Residue replacements in a minibinder for a COQ10 START domain protein

The target is the coenzyme Q-binding protein COQ10 START domain-containing protein from Ochrophyta, or possibly one domain of it.

Target sequence: MKQIEDPSGLKTGLCVQDISSPSTDVWSQILSFNSYVGKVPKLKTCETYETKDEGEFKRIKVKMVIGVLPGYSYTCFYDHKYYKDKNSLTWSLDYEEYSDFDDVQGHWHVEDLEERRCRVFYAADLKMRGKVPGPVMNILSKKALREATGWVKRESEKATKARREGPAIPGGALPQQ

Starting minibinder: PTFEEDAREFLESSRENNPRRLFNAISAILGDGDMSWLDDEEKAFVEVLRKVVEENRERILEVYREFAQ

Every structure and every change in binding described here is a computer prediction, not a laboratory measurement.

1. We begin with p.Glu9Asp, which is predicted to diminish binding sharply. In the parent, our best design so far, Glu9 sits in the binder's first helix and rests against target Pro135. Aspartate keeps the charge but is one carbon shorter, so it may not reach the proline ring. The model cannot place this variant reliably, which leaves that a guess. We keep the starting design.

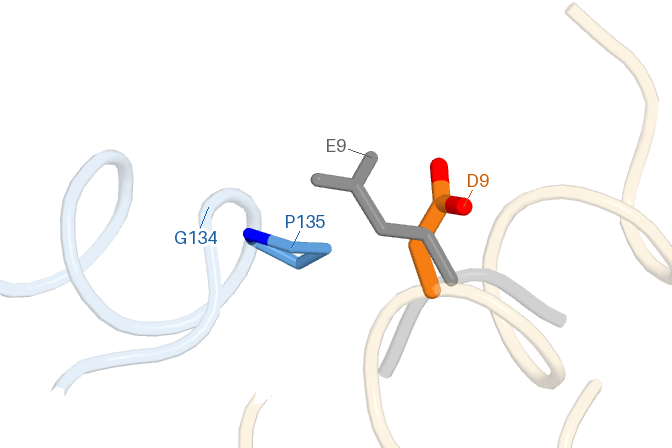
Close-up of p.Glu9Asp near target Gly134 and Pro135, laid onto the parent's pose, with the old side chain gray, the new one orange and target residues blue. In every panel, a dashed line is a polar contact in that particular model; the discussion ignores those that don't recur across predictions.

2. Next comes p.Trp37Ile, and the predicted effect is strongly negative. Trp37, in the loop between the binder's second and third helices, spreads across target Lys42, Lys44 and the stretch from Gly67 to Pro70. Isoleucine is also hydrophobic, but a small branched chain presumably cannot cover what a broad, flat ring does. No trustworthy complex emerges, and the tryptophan stays.

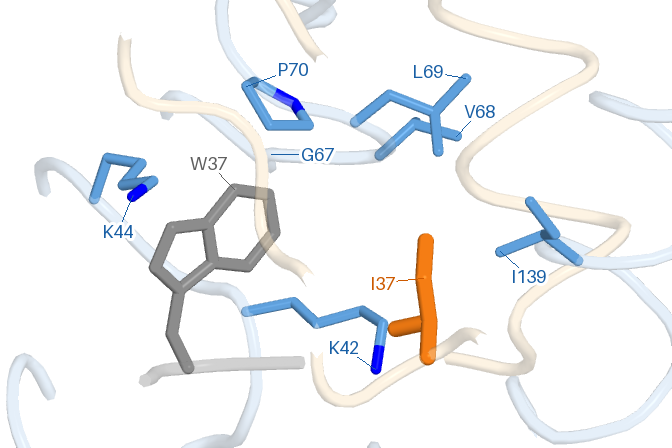
The p.Trp37Ile variant laid onto the parent's pose, beside target Lys42, Lys44, Gly67 to Pro70 and Ile139.

3. The double variant p.Asp39Tyr/p.Val46Tyr is much less likely to bind, by the model. In the parent, the binder's loop residue Asp39 has no lasting contact with the target, while Val46 in the third helix touches target Pro70. A tyrosine could crowd that proline, and losing an acid near the target's lysines could also hurt. With both changed at once and the binder's placement uncertain, we cannot tell which matters. Neither is kept.

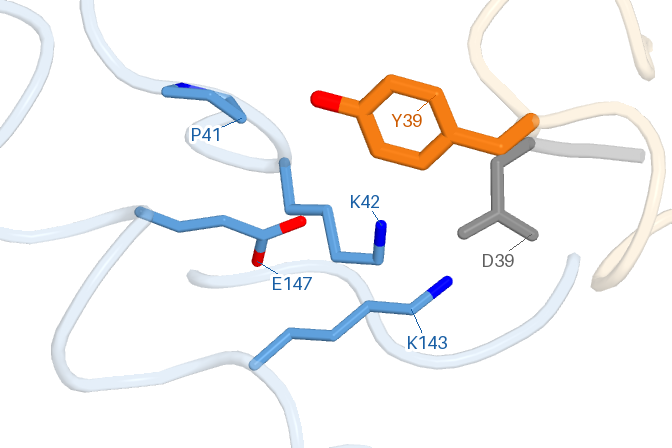
The p.Asp39Tyr replacement laid onto the parent's pose, with target Pro41, Lys42, Lys143 and Glu147.

4. Now take p.Arg21Gln, which is predicted to boost binding. Arg21, in the binder's second helix, lies against target Tyr72 and Tyr74, hydrogen-bonds to the backbone of Ser73 and forms a salt bridge with Asp100. Glutamine gives up the salt bridge but keeps the rest. The binder also shifts, so that its Glu9 bonds to the backbone of target Gly134, its Asn18 bonds to Tyr72 and its Asn24 meets Gly71. That adjusted fit may be worth more than the lost charge pair. This variant becomes the parent.

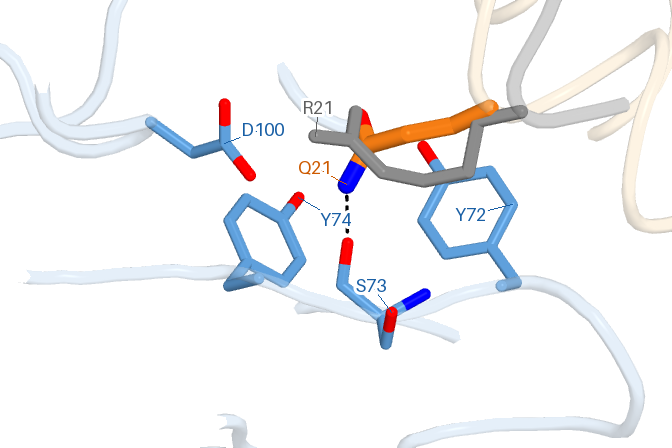
The p.Arg21Gln replacement with target Tyr72, Ser73, Tyr74 and Asp100.

5. For p.Asp6Leu/p.Gln21Lys, the predicted effect is negative. In the first helix, Leu6 keeps the aspartate's contact with target Pro135 and adds Pro133. But the binder takes a different pose, in which Lys21 leaves Tyr72, Ser73 and Tyr74 for target Asp100 and Phe101 and a salt bridge with Asp102. Abandoning that strand plausibly costs more than the new contacts return, though we cannot say which replacement drives the move. The parent stands.

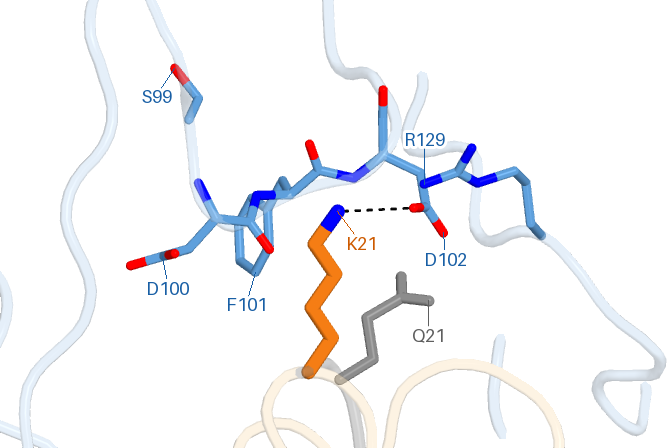
The p.Gln21Lys replacement near target Ser99 to Asp102 and Arg129, with the old binder laid onto the new pose.

6. With p.Leu22Gly, the design is more likely to bind, by the model. This position in the second helix only grazes target Tyr72, before and after. Elsewhere, binder Met35 gains a contact with target Pro70, while binder Asn17 and Asn18 lose their hydrogen bonds to the Lys131 backbone and to Tyr72. These contacts do not really explain the gain, and glycine usually destabilizes a helix, so I would draw no general rule from it. We carry Gly22 forward alongside Gln21.

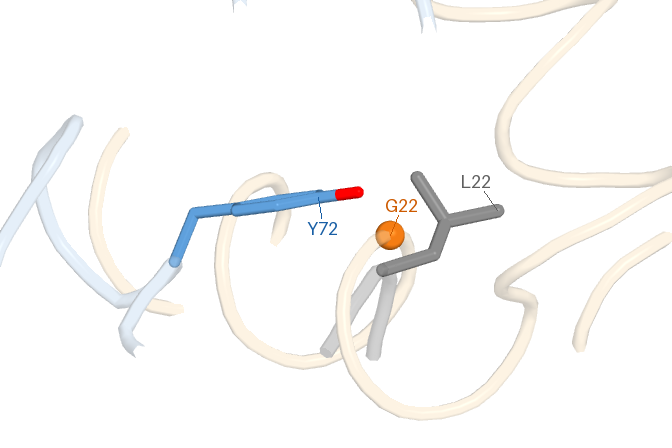
The p.Leu22Gly replacement beside target Tyr72.

7. The replacement p.Ser13Pro is predicted to diminish binding greatly. Ser13, in the first helix, touches target Pro133, whereas the proline makes no consistent contact. The bond from binder Glu9 to the Gly134 backbone also goes. Binder Trp37 picks up target Lys44 and binder Glu42 pairs with target Lys143, evidently without making up the loss. Proline lacks the backbone hydrogen that a helix needs, so it probably distorts this one. Serine stays.

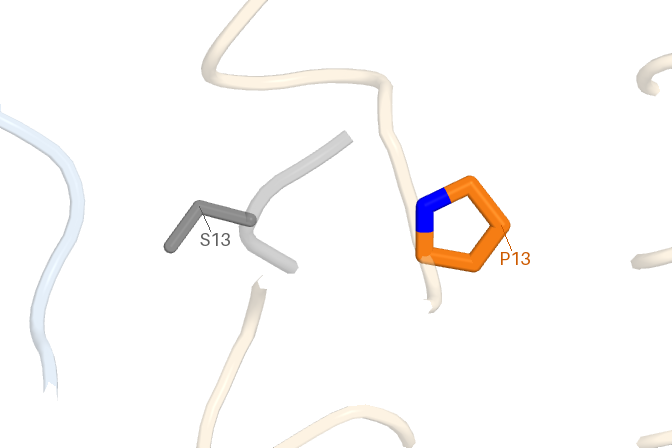
The p.Ser13Pro replacement, with the old binder laid onto the new pose and no target residue near enough to draw.

8. Turning to p.Phe45Ile, we get a large negative predicted effect. From the third helix, Phe45 spans target Leu69 and Pro135, two hydrophobic residues far apart in sequence. Isoleucine reaches only Pro135. Binder Glu9 trades its Gly134 bond for a salt bridge with target Lys131, and binder Trp37 loses target Lys42. The ring's reach seems to help hold the binder against both parts of the site, and we retain it.

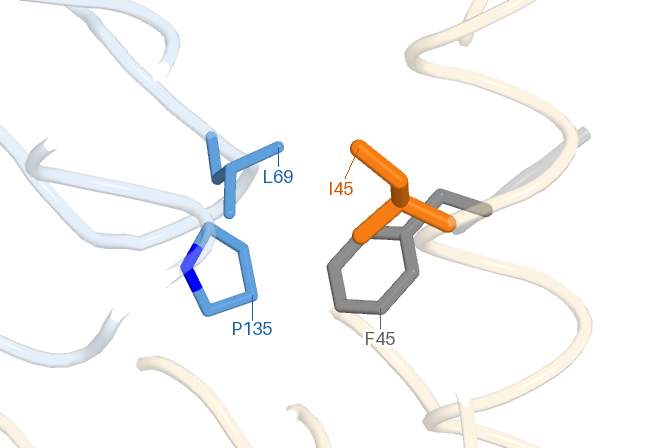
The p.Phe45Ile replacement with target Leu69 and Pro135.

9. The variant p.Ala25Lys is far less likely to bind, by the model. Ala25, in the second helix, sets its methyl group against target Tyr72. Such a close approach probably leaves little room for a long, charged side chain, although there is no dependable pose to inspect. The parent is unchanged.

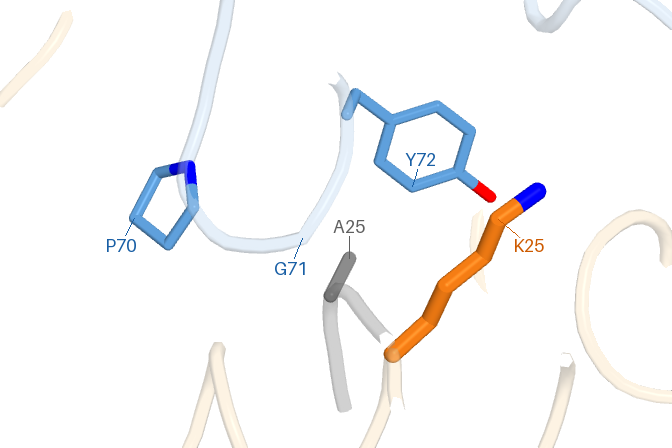
The p.Ala25Lys replacement with target Pro70, Gly71 and Tyr72.

10. Together, p.Leu38Val/p.Glu42Asp are predicted to diminish binding. The binder's loop residue Leu38 leans on target Pro70, and the shorter valine no longer holds any target contact. In the third helix, Asp42 does what the glutamate did, pairing with target Lys42 and touching Ile139. The lost proline contact is the more obvious suspect, but this variant does not separate the two changes. Both are set aside.

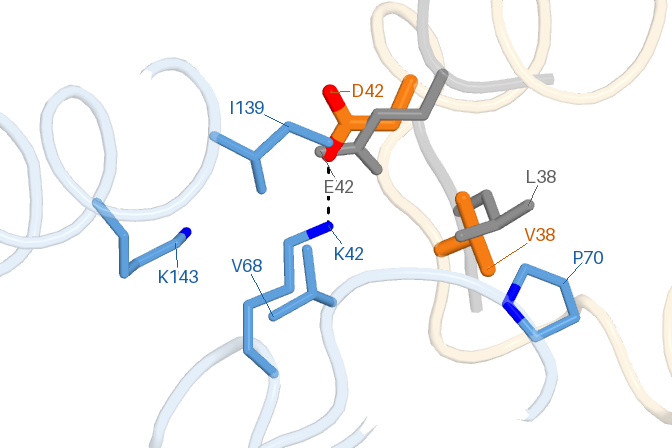
The p.Leu38Val/p.Glu42Asp replacements with target Lys42, Val68, Pro70, Ile139 and Lys143.

11. With p.Ala25Glu, the predicted effect is heavily negative. Again the small methyl group against target Tyr72 gives way to a long side chain, and again the model finds no convincing placement. Since lysine and glutamate fare alike, the sign of the charge is unlikely to be the issue. Bulk, or burying any charge against the ring, would fit both results. Alanine remains.

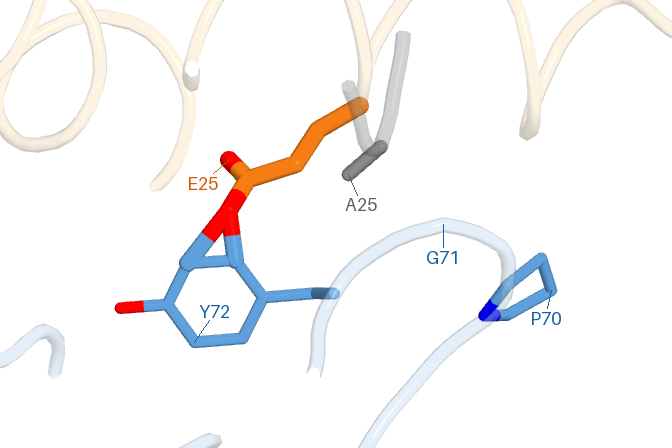
The p.Ala25Glu replacement with target Pro70, Gly71 and Tyr72.

12. The pair p.Trp37Phe/p.Phe45Tyr is predicted to weaken binding severely. Phe37 still covers target Gly67, Val68 and Leu69 but gives up the tryptophan's contacts with Lys42 and Pro70. Tyr45 keeps Leu69 and Pro135, while bringing a hydroxyl to that nonpolar surface. Binder Met35 also leaves Pro70, and binder Glu42 presses against target Lys42. Either the smaller ring or the hydroxyl could be responsible, so keeping both positions aromatic appears not to be enough. We stay with the parent.

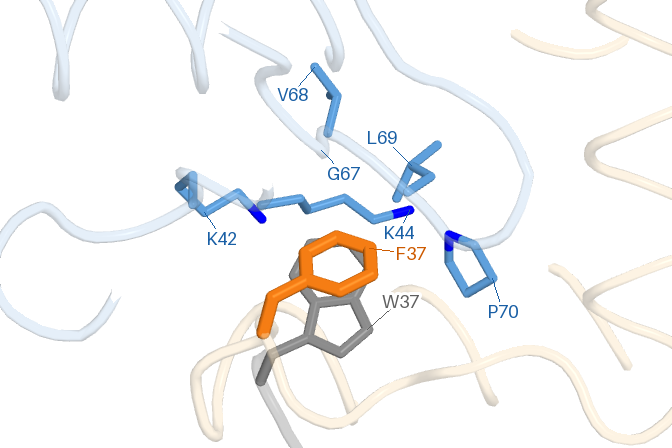
The p.Trp37Phe replacement with target Lys42, Lys44 and Gly67 to Pro70.

13. For p.Asp6Gln/p.Gln21Lys, the model says binding is more likely. Gln6 touches target Pro135 as the aspartate did, now without a charge. In the current parent, Gln21 contacts target Tyr72 and bonds to the Ser73 backbone. Lys21 keeps both, reaches Tyr74 and restores the salt bridge with Asp100. Its long hydrocarbon stem suits the tyrosine rings, and its charged tip suits the acid. Yet the same lysine settled elsewhere in variant 5, alongside Leu6 and Leu22, so context matters and neither replacement can take sole credit. The new parent carries Gln6, Lys21 and Gly22.

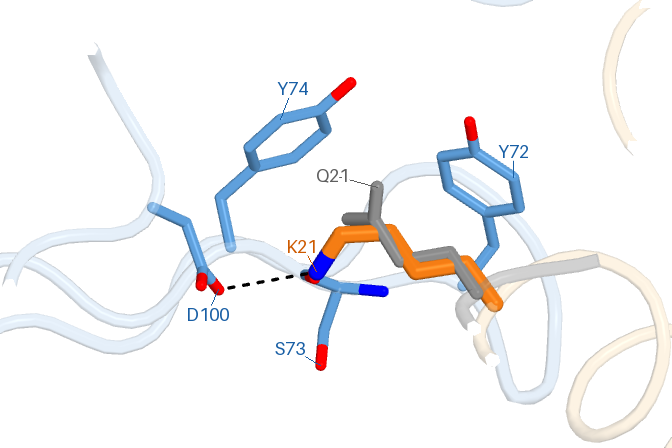
The p.Gln21Lys replacement with target Tyr72, Ser73, Tyr74 and Asp100.

14. Then p.Leu38Trp gives a strongly negative predicted effect. The leucine in the binder's loop rests on target Pro70, but the tryptophan ends up against target Pro41 instead. The large ring may simply not fit where leucine does, and its new contact seems a poor substitute. Leucine is kept.

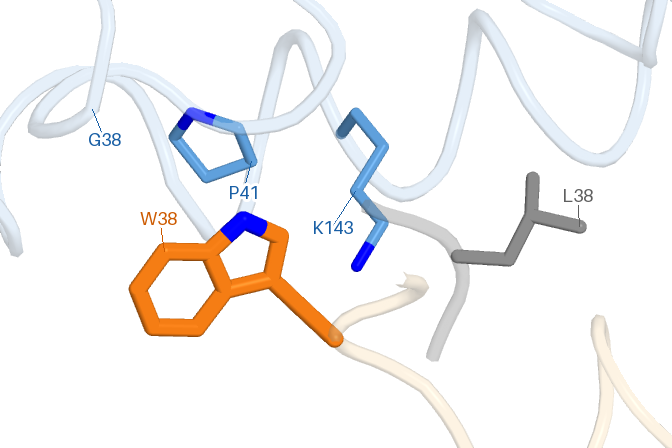
The p.Leu38Trp replacement near target Gly38, Pro41 and Lys143, with the old binder laid onto the new pose.

15. By the model, p.Lys21Thr makes binding much less likely. Threonine still touches target Tyr72 but loses Tyr74, the Ser73 backbone bond and the Asp100 salt bridge. Glutamine did well here without that salt bridge, so charge alone is an unlikely explanation. More probably, this position needs the length to deliver a hydrogen bond to Ser73, and threonine is also a poorer helix former. We hold on to Lys21.

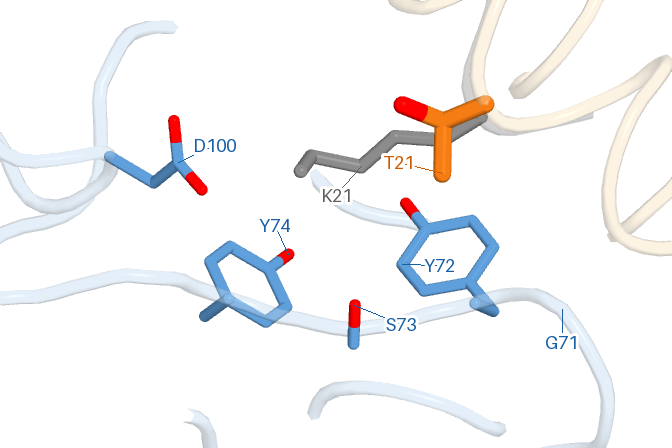
The p.Lys21Thr replacement with target Gly71 to Tyr74 and Asp100.

16. With p.Gly33Ala, predicted binding is essentially unchanged. Gly33, in the binder's loop, has no regular target contact, and alanine's methyl group reaches target Pro70. There seems to be room for it, but an added contact need not bring an advantage. The parent keeps its glycine.

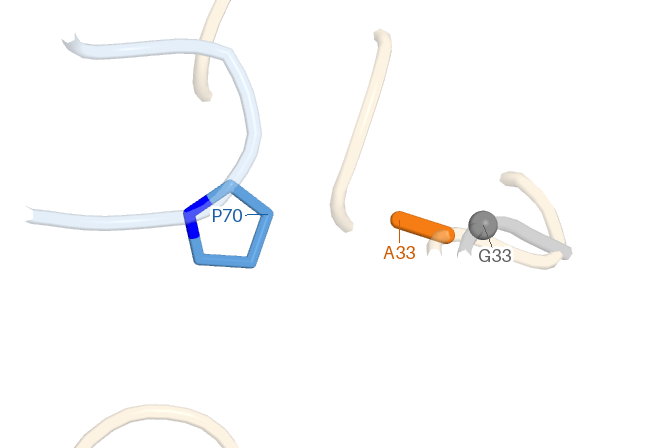
The p.Gly33Ala replacement beside target Pro70.

17. The replacement p.Phe45Trp is predicted to diminish binding markedly. Phenylalanine bridges target Leu69 and Pro135, and with tryptophan the model cannot settle on a complex. Taken with the isoleucine result, this suggests a closely fitted space, where a smaller side chain falls short and a larger one crowds its neighbours. Phe45 stays.

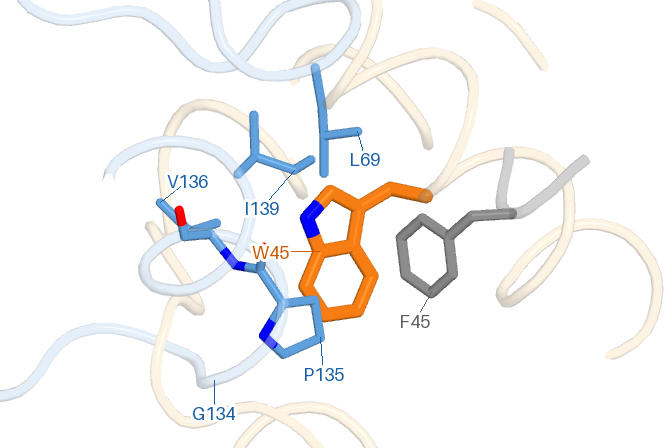
The p.Phe45Trp variant laid onto the parent's pose, with target Leu69, Gly134, Pro135, Val136 and Ile139.

18. For p.Leu38Thr, the predicted effect is steeply negative. A short, polar side chain replaces the leucine that meets target Pro70, and the binder can no longer be positioned with confidence. The valine and tryptophan variants both lost that contact, so leucine's reach and nonpolar shape probably matter here. The parent is retained.

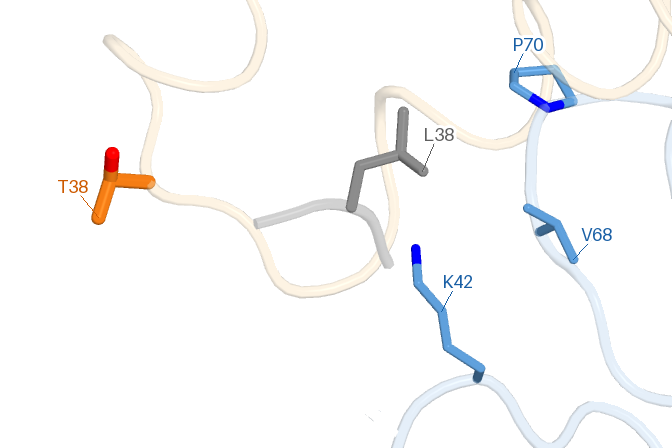
The p.Leu38Thr variant laid onto the parent's pose, with target Lys42, Val68 and Pro70.

The best design overall is therefore variant 13, which differs from the start by p.Asp6Gln/p.Arg21Lys/p.Leu22Gly. It is much more likely to bind than the starting design, by the model, and its interface is predicted with confidence.

Final minibinder: PTFEEQAREFLESSRENNPRKGFNAISAILGDGDMSWLDDEEKAFVEVLRKVVEENRERILEVYREFAQ

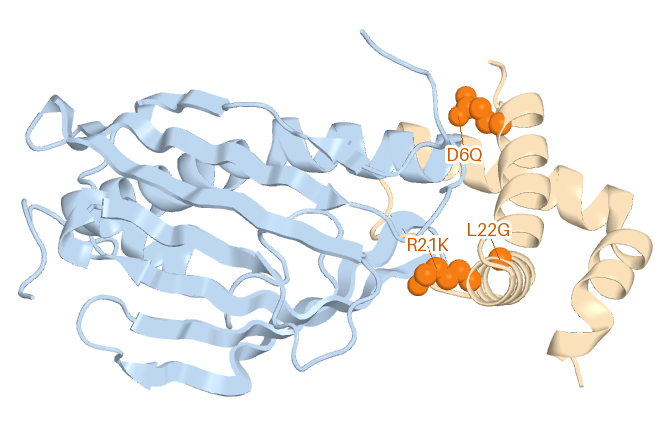
The whole final complex, with the target pale blue, the binder pale orange and the side chains that differ from the start as orange spheres.

So what does this target want? The predictions favor closely fitted hydrophobic side chains around target Leu69, Pro70, Tyr72 and Pro135. On the binder, that means a broad tryptophan at position 37, leucine at 38, phenylalanine at 45 and a small alanine at 25. Binder Phe10, which contacts target Leu69, Tyr72, Pro133 and Val136, also looks central, but it is never varied here.

Around that core, the predictions favor polar side chains with enough reach. Binder position 21 does best with lysine or glutamine when it lies against target Tyr72 and bonds to the Ser73 backbone, and the Asp100 salt bridge appears optional. Position 9 prefers glutamate to aspartate, with Glu9 bonding to the target's Gly134 backbone in the final model. There, binder Asp39 and Glu42 also pair with target Lys143 and Lys42, respectively, though neither is tested alone. Gln6 and Gly22 belong to the favored design for less clear reasons.

The predictions argue against proline at binder position 13, long charged residues at 25, a short side chain at 21, and shrinking Trp37 or resizing Leu38 or Phe45. At these positions, fit seems to count for more than simply adding bulk or contacts.